The starting design is a 112-residue nanobody that sits against a mostly helical patch of a recombinase family protein from Streptomyces. Every structure and binding effect described here is computed, not measured.

Target: MLYACHELGDPVATLRLLRTRALDRGWVVHAELYDLCPLAARSTQRPQWQLVMKLLTQGDAQAVLVLKEAQIELERRHQLEVRRRLEVVGATAHFLLEPRRSRREVLRRGGG

Starting binder: EVQLVESGGGLVQAGGSLRLSCVASGISLSNGLLAWYRQPPGNERDWVATIRGSRTRYADSVKGRFTVSRDNAKNTLYLQMNSLEPEDTATYYCWDFNNDIWGQGTLVTVSS

In silico complex, binder last:
């Protein structure tokens, strides 16, 4: 799945970039979703992000590609809540502009 | 009001077994998505197992050794831990996906 959140600007351009990168990695794109809201809006209040979570929870898709983690949640505590929810259902989030992850977090992903 | 209470932790020799319990109050576990997590000393919490209905998932590090189950009549989640290893030493937590509620944890210490 592909997801973007924009208050202003062009979410379709972002989704087009994500689609290109997903296809380059050999992914099948199941859906492309976006919200038109401030990044400060909690992910729990975003209709299309809630649909992303529903589809991942149901197993209709296994992964979501997003530009940055801040596109989902701004605060670290809320980012960790989302990561936990994805982890328990066996889904993964991937970030195109990802900051370098900790060594321990990378090792944990190898199990799942 | 939802509450989760873990029990059954303790000291065990490597190769031994323990059964953890997580008793829920204020919610029925029969429709829940529930997980076990563990926190090794000085480390972050790691996902261990998930149960949703009759479906179960396990982290690769515990697959084949640990079994998650549920007794709906007792409103209790279980984690059967066999072939315990020193790296299984951690505080074990149950977690309810829908309410984002943790138990207090139960300590498991595996000696070599």
């Amino acid at each position: 799945m592909l997801y973007a959140c924009h208050e202003l600007g062009d979410p379709v351009a972002t989704l087009r970039l994500l689609r290109t990168r997903a296809l380059d990695r050999g992914w099948v794109v199941h859906a492309e979703l976006y919200d038109l809201c401030p990044l400060a809006a909690r992910s729990t209040q975003r209709p299309q992000w809630q649909l992303v979570m529903k589809l991942l929870t149901q197993g209709d898709a296994q992964a979501v590609l997003v530009l940055k983690e801040a596109q989902i949640e701004l605060e670290r505590r809320h980012q960790l809540e989302v990561r936990r929810r994805l982890e328990v259902v066996g889904a993964t989030a991937h970030f195109l502009l990802e900051p370098r992850r900790s060594r321990r977090e990378v090792l944990r992903r190898g199990g799942g | 009001e939802v509450q989760l209470v873990e029990s059954g932790g303790g000291l065990v020799q490597a190769g031994g077994s323990l059964r953890l319990s997580c008793v829920a109050s204020g919610i029925s576990l029969s429709n829940g998505l529930l997980a076990w997590y563990r926190q090794p000393p000085g480390n972050e919490r790691d996902w261990v197992a998930t149960i949703r209905g009759s479906r179960t998932r396990y982290a690769d590090s515990v697959k084949g050794r640990f079994t998650v189950s549920r007794d709906n009549a007792k409103n209790t989640l279980y984690l059967q831990m066999n072939s315990l290893e020193p790296e299984d030493t951690a505080t074990y937590y149950c977690w309810d996906f829908n309410n984002d509620i943790w138990g207090q944890g139960t300590l498991v210490t595996v000696s070599s």

Numbering runs sequentially along each chain, following no antibody scheme. The binder's L33, Y37, T50, W95 and F97 gather around target V88. Its CDR2 loop hydrogen-bonds to the target's backbone, CDR3 lies against target R84 and R85, and framework residues meet target R84 and E87. Replacements are always made on the template, the best design so far.

The first design combines T50→I, F97→H and N98→G. T50 hydrogen-bonds to the backbone of target V88, F97 rests on target R85, V88 and V89, and N98 has no steady partner. What does this do to the complex? It weakens it, by prediction, and no reliable pose emerges. Isoleucine lacks threonine's hydroxyl, but any of the three replacements could be responsible.

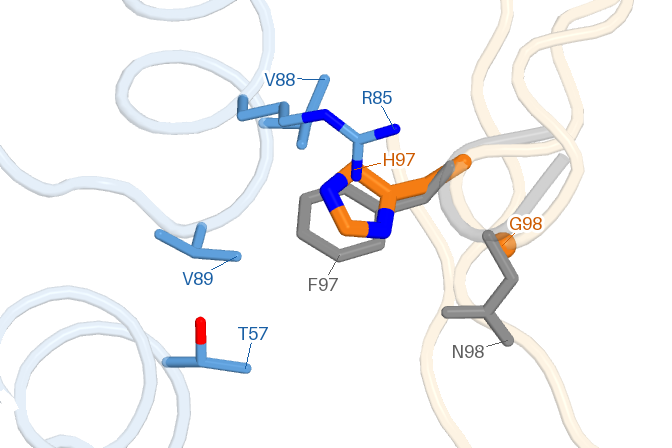
F97→H and N98→G near target R85, V88 and V89, with old side chains gray, new ones orange and target residues blue. Throughout, dashed lines are the polar contacts of just the one model drawn; only those that persist from model to model count as bonds in the text.

Take F97→G alone, at the ring that covers target R85, V88 and V89. Which should bind more tightly, this design or the template? The template. The variant cannot be placed with confidence, probably because glycine gives up hydrophobic contact and loosens the loop.

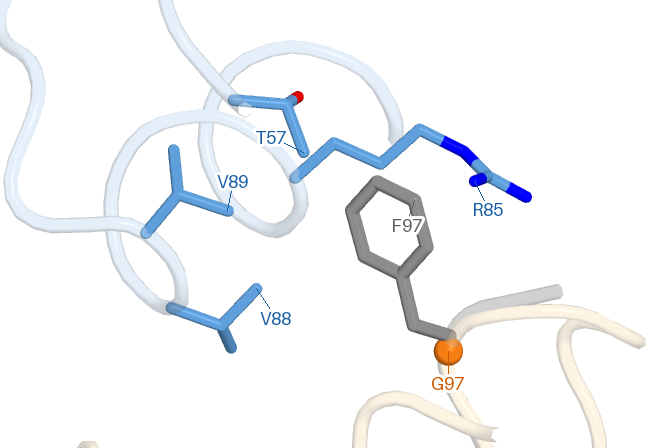
F97→G beside target R85, V88 and V89.

Binder R52 hydrogen-bonds to the backbone of target T57. What should we expect of R52→P? Binding is likely impaired. No convincing pose appears, and a plausible reason is that proline cannot donate that hydrogen bond.

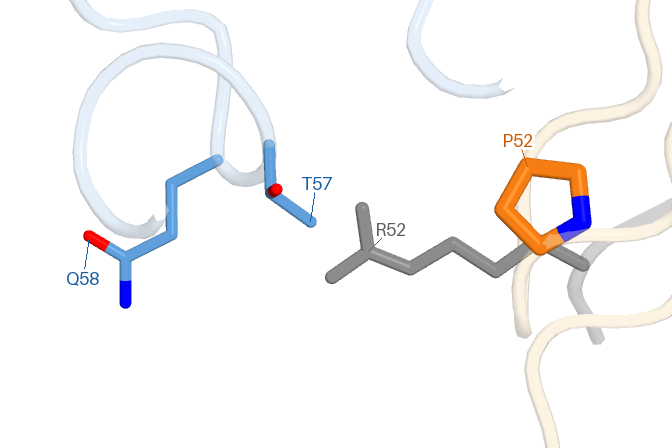
R52→P beside target T57 and Q58.

Binder R57 hydrogen-bonds to the backbone of target E87 and V88 and touches G90. Is R57→E expected to raise affinity? No, a decrease is expected, and the pose is uncertain. Backbone carbonyls at the end of a helix welcome a positive donor, so glutamate is probably repelled.

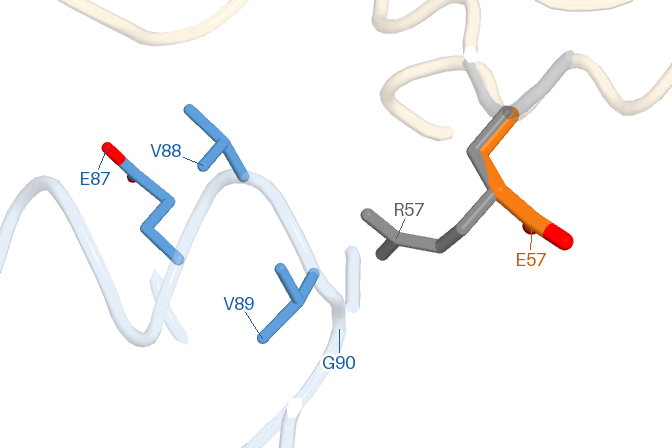
R57→E near target E87, V88 and G90.

In CDR1, L33 leans on target V88. What does L33→I do to the strength of the complex? It is predicted to strengthen it, and this design becomes the template. I33 touches target V89 instead. Branching closer to the backbone may suit this pair of valines, though the contact shift alone explains little.

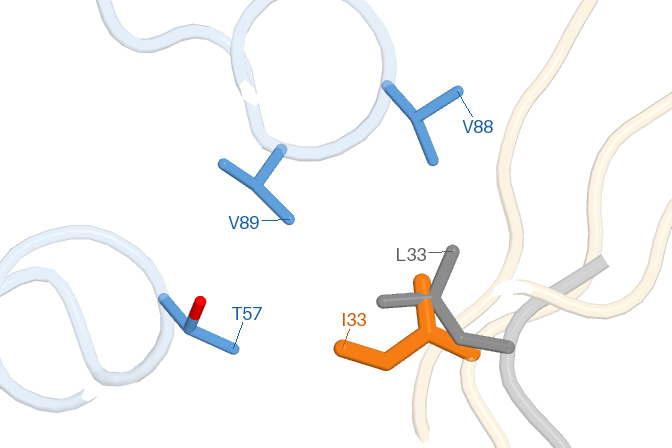
L33→I beside target T57, V88 and V89.

Binder D100 forms a salt bridge with target R84. Compare D100→P with the template: which is modelled to hold more tightly? The template does. The variant finds no dependable pose, perhaps because the charge pair is lost with nothing in this setting to compensate.

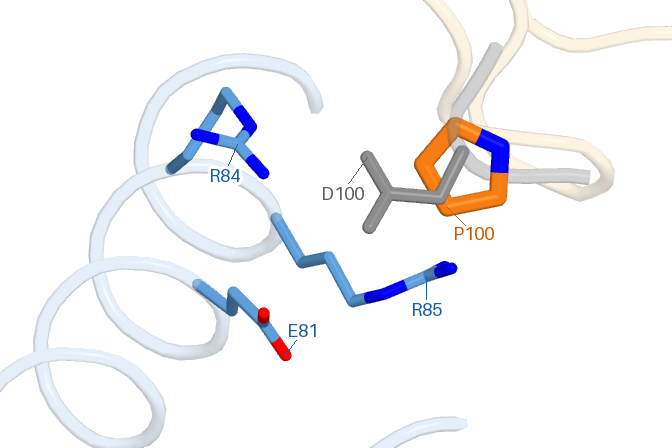
D100→P near target E81, R84 and R85.

R52→P returns, now alongside I33, again replacing the arginine that bonds to the backbone of target T57. How should binding fare? It is likely impaired once more, with no settled pose. I33 apparently does not make up for the missing bond.

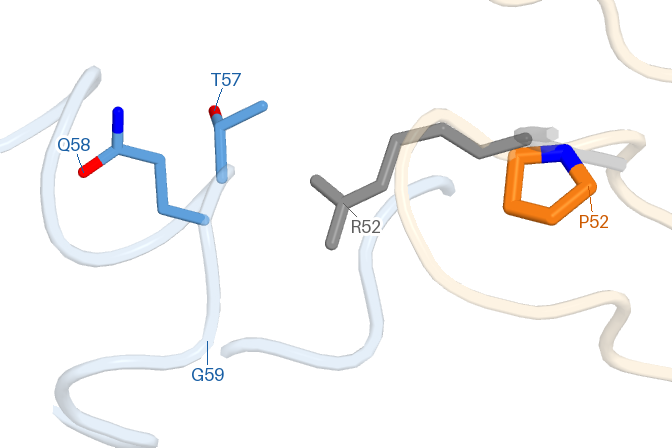
R52→P near target T57, Q58 and G59.

Now combine T50→S, R52→P and D100→P, at residues that bond to target V88, T57 and R84 respectively. Is affinity expected to rise? Yes, a large increase is expected, and all three enter the template.

S50 keeps the hydrogen bond to the backbone of target V88, P52 settles against target V89, and P100 meets target E81. Binder Y37 loses contact with target R84, but binder R55 gains hydrogen bonds to the backbone of target L56, T57 and V89. A reshaped CDR2 may let R55 take over and extend the role of R52. Each proline alone lowers predicted binding and S50 is never tried alone, so the credit belongs to the combination.

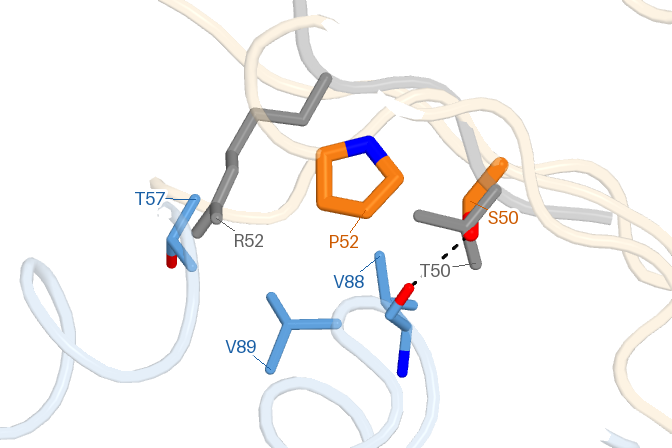
R52→P and T50→S beside target T57, V88 and V89.

The binder's P100 now lies against target E81. What does P100→K do to the complex? It greatly weakens it in the prediction, leaving no trustworthy pose. Lysine might pair with E81, but target R84 and R85 are also nearby and may disfavor a long, positive side chain.

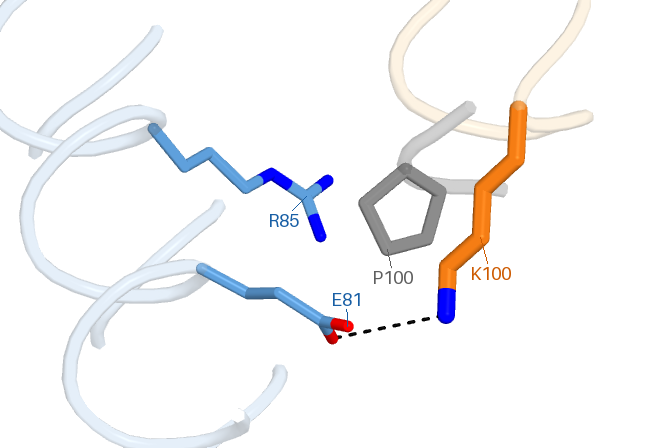
P100→K near target E81 and R85.

In this template, F97 contacts target M53, R85, V88 and V89. Which should bind more tightly, F97→W or the template? The template. W97 keeps the other contacts but loses target V88. Binder I33 gains target T57 and binder Y37 regains target R84, while binder R55 loses its bond to target L56. The larger ring seems to shift the fit unfavorably.

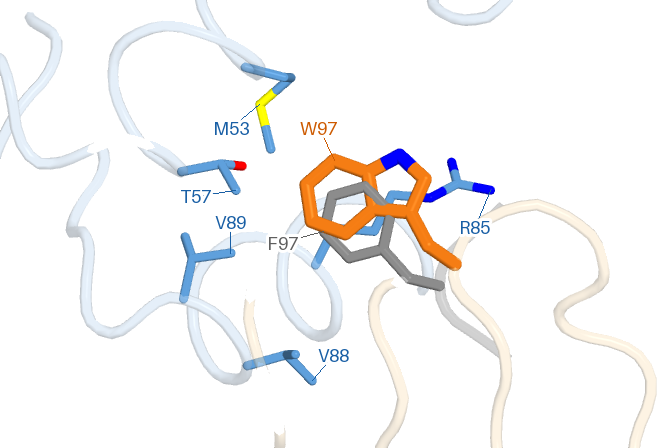
F97→W among target M53, R85, V88 and V89.

Binder W95 spreads across target R84, R85 and V88. What outcome should W95→E have? Binding is likely much impaired, and no clear pose is found. Although an acid could attract the arginines, the site seems to need a broad ring against their aliphatic stems and the valine.

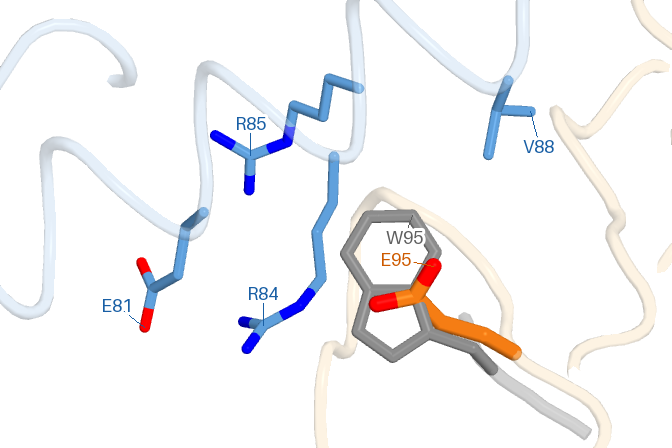
W95→E near target R84, R85 and V88.

Consider Y58→T, F97→V and P100→K together. Y58 has no steady contact, F97 touches target M53, R85, V88 and V89, and P100 touches target E81. Should affinity increase? No, a decrease is expected.

T58 remains without a partner, V97 no longer reaches target M53 or V89, and binder W95 loses target R85 and V88. K100 forms a salt bridge with target E81 but approaches the like charge of target R42. Thinner packing and repulsion may outweigh the new bridge. The contacts do not explain why this design loses less than K100 alone.

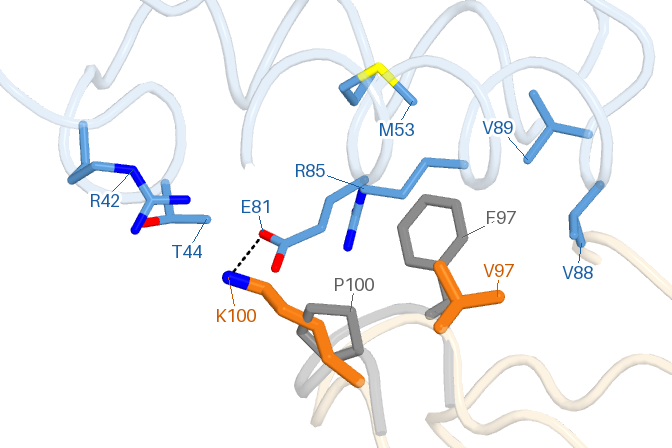
F97→V and P100→K near target R42, M53, E81, R85 and V88.

Next come I33→L, A35→Q and R55→Y. I33 only grazes target T57 and V88, A35 sits against target V88, and R55 bonds to the backbone of target L56, T57 and V89. What happens to the complex? It is predicted to be far weaker, with no reliable pose. Losing the arginine's bonds or crowding the valine could each contribute, but the effects cannot be separated.

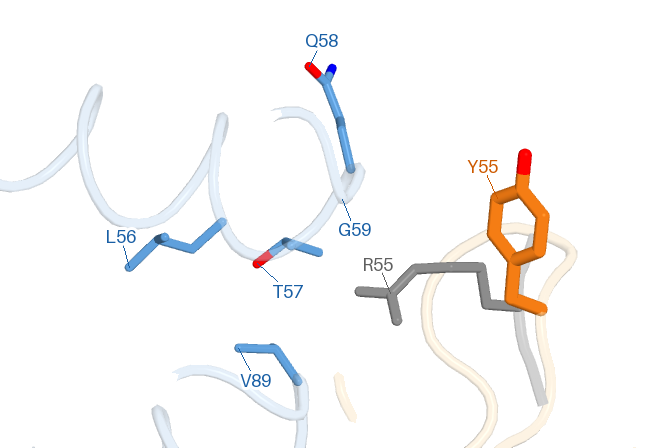
R55→Y near target L56, T57 and V89.

S50→T, R55→N and F97→S alter the serine bonded to target V88, the arginine bridging target L56, T57 and V89, and the ring over the target's valines. Which is computed to bind more tightly, variant or template? The template, by a wide margin. The variant's placement is unresolved. Asparagine may be too short and serine at 97 too small and polar, though neither is tested alone.

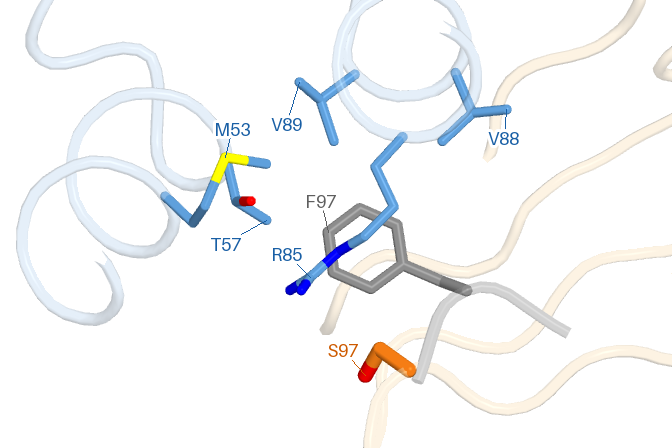
F97→S among target M53, R85, V88 and V89.

Binder R57 still bonds to the backbone of target E87 and V88, and lies along V89 and G90. What should we expect of R57→N? Binding is likely severely impaired, without a dependable pose. Since a neutral replacement loses as well as an acidic one, arginine's reach and positive charge probably matter in themselves.

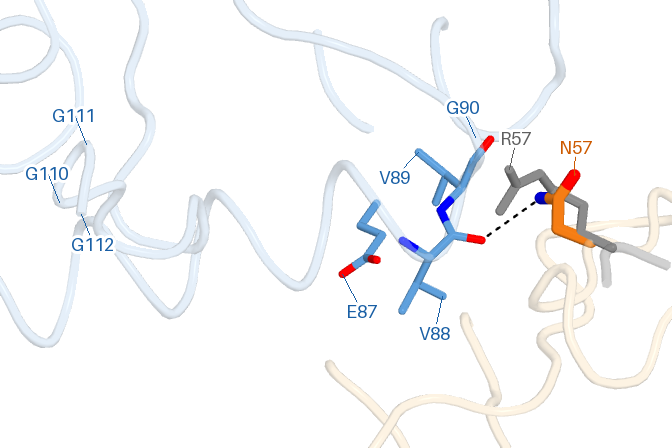
R57→N near target E87, V88, V89 and G90.

Take A35→Y, Y58→G and P100→V, where A35 touches target V88, Y58 has no stable contact, and P100 touches target E81. Is higher affinity expected? No, a large decrease is expected, and the binder cannot be confidently placed. Tyrosine may not fit where alanine does, but the other replacements could also disturb their loops.

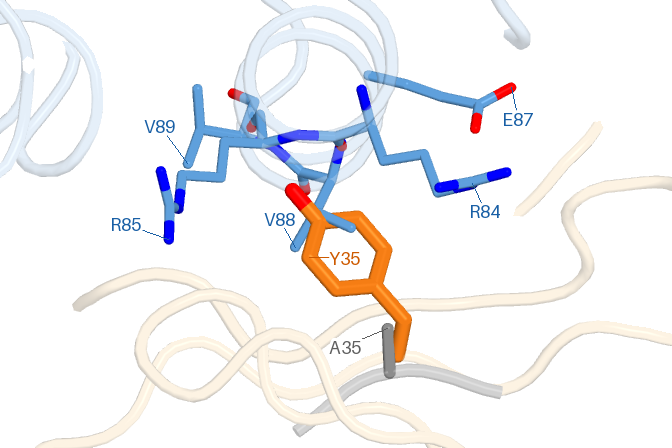
A35→Y near target R84, E87 and V88.

P100→S exchanges the proline against target E81 for a small polar residue. What does it do to the complex? It is predicted to strengthen it, and the design becomes the template. S100 still touches target E81, so that contact does not explain the gain. Serine may relax the loop without adding bulk or charge.

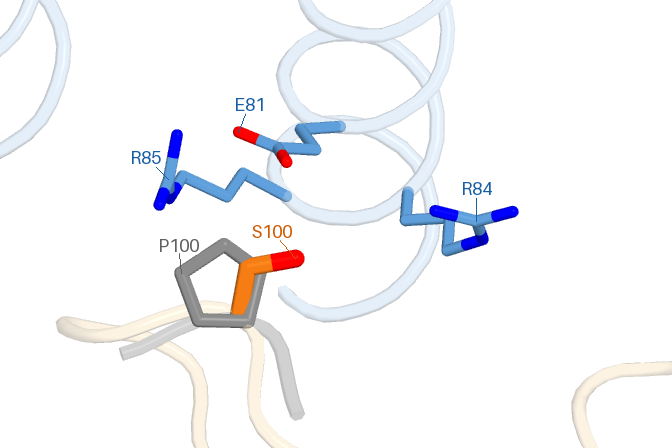
P100→S near target E81, R84 and R85.

This design is the best overall. It carries L33→I, T50→S, R52→P and D100→S, has a confidently modelled interface, and is predicted to bind far better than the start.

Final binder: EVQLVESGGGLVQAGGSLRLSCVASGISLSNGILAWYRQPPGNERDWVASIPGSRTRYADSVKGRFTVSRDNAKNTLYLQMNSLEPEDTATYYCWDFNNSIWGQGTLVTVSS

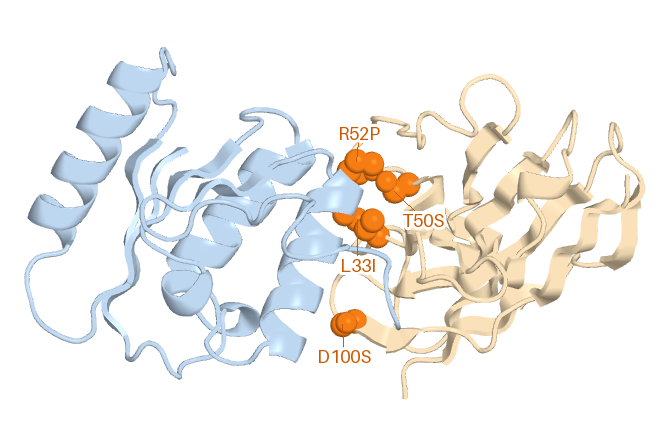
The whole final complex, with the target pale blue, the binder pale orange and side chains that differ from the start as orange spheres.

What, then, does this target want? The predictions favor a close hydrophobic fit around its V88 and V89 and along the stems of its R84 and R85. The binder supplies this through W95 and F97, supported by A35, Y37, W47, P52 and W102, with isoleucine preferred to leucine at 33. They also favor donors for the target's backbone: long arginines at binder positions 55 and 57, and a small hydroxyl side chain at 50. In the final model, binder D46 also pairs with target R109, and binder N98 hydrogen-bonds through its backbone to target R85. Position 100 does best with small, neutral serine.

The predictions argue against acids at binder positions 57 and 95, a shorter side chain at 57, shrinking or enlarging F97, and lysine at 100. Bulk at 35 and replacing R55 look unfavorable too, though they appear only alongside other changes. Proline at 52 is favored only in combination, in designs where R55 holds the target's backbone in place of R52.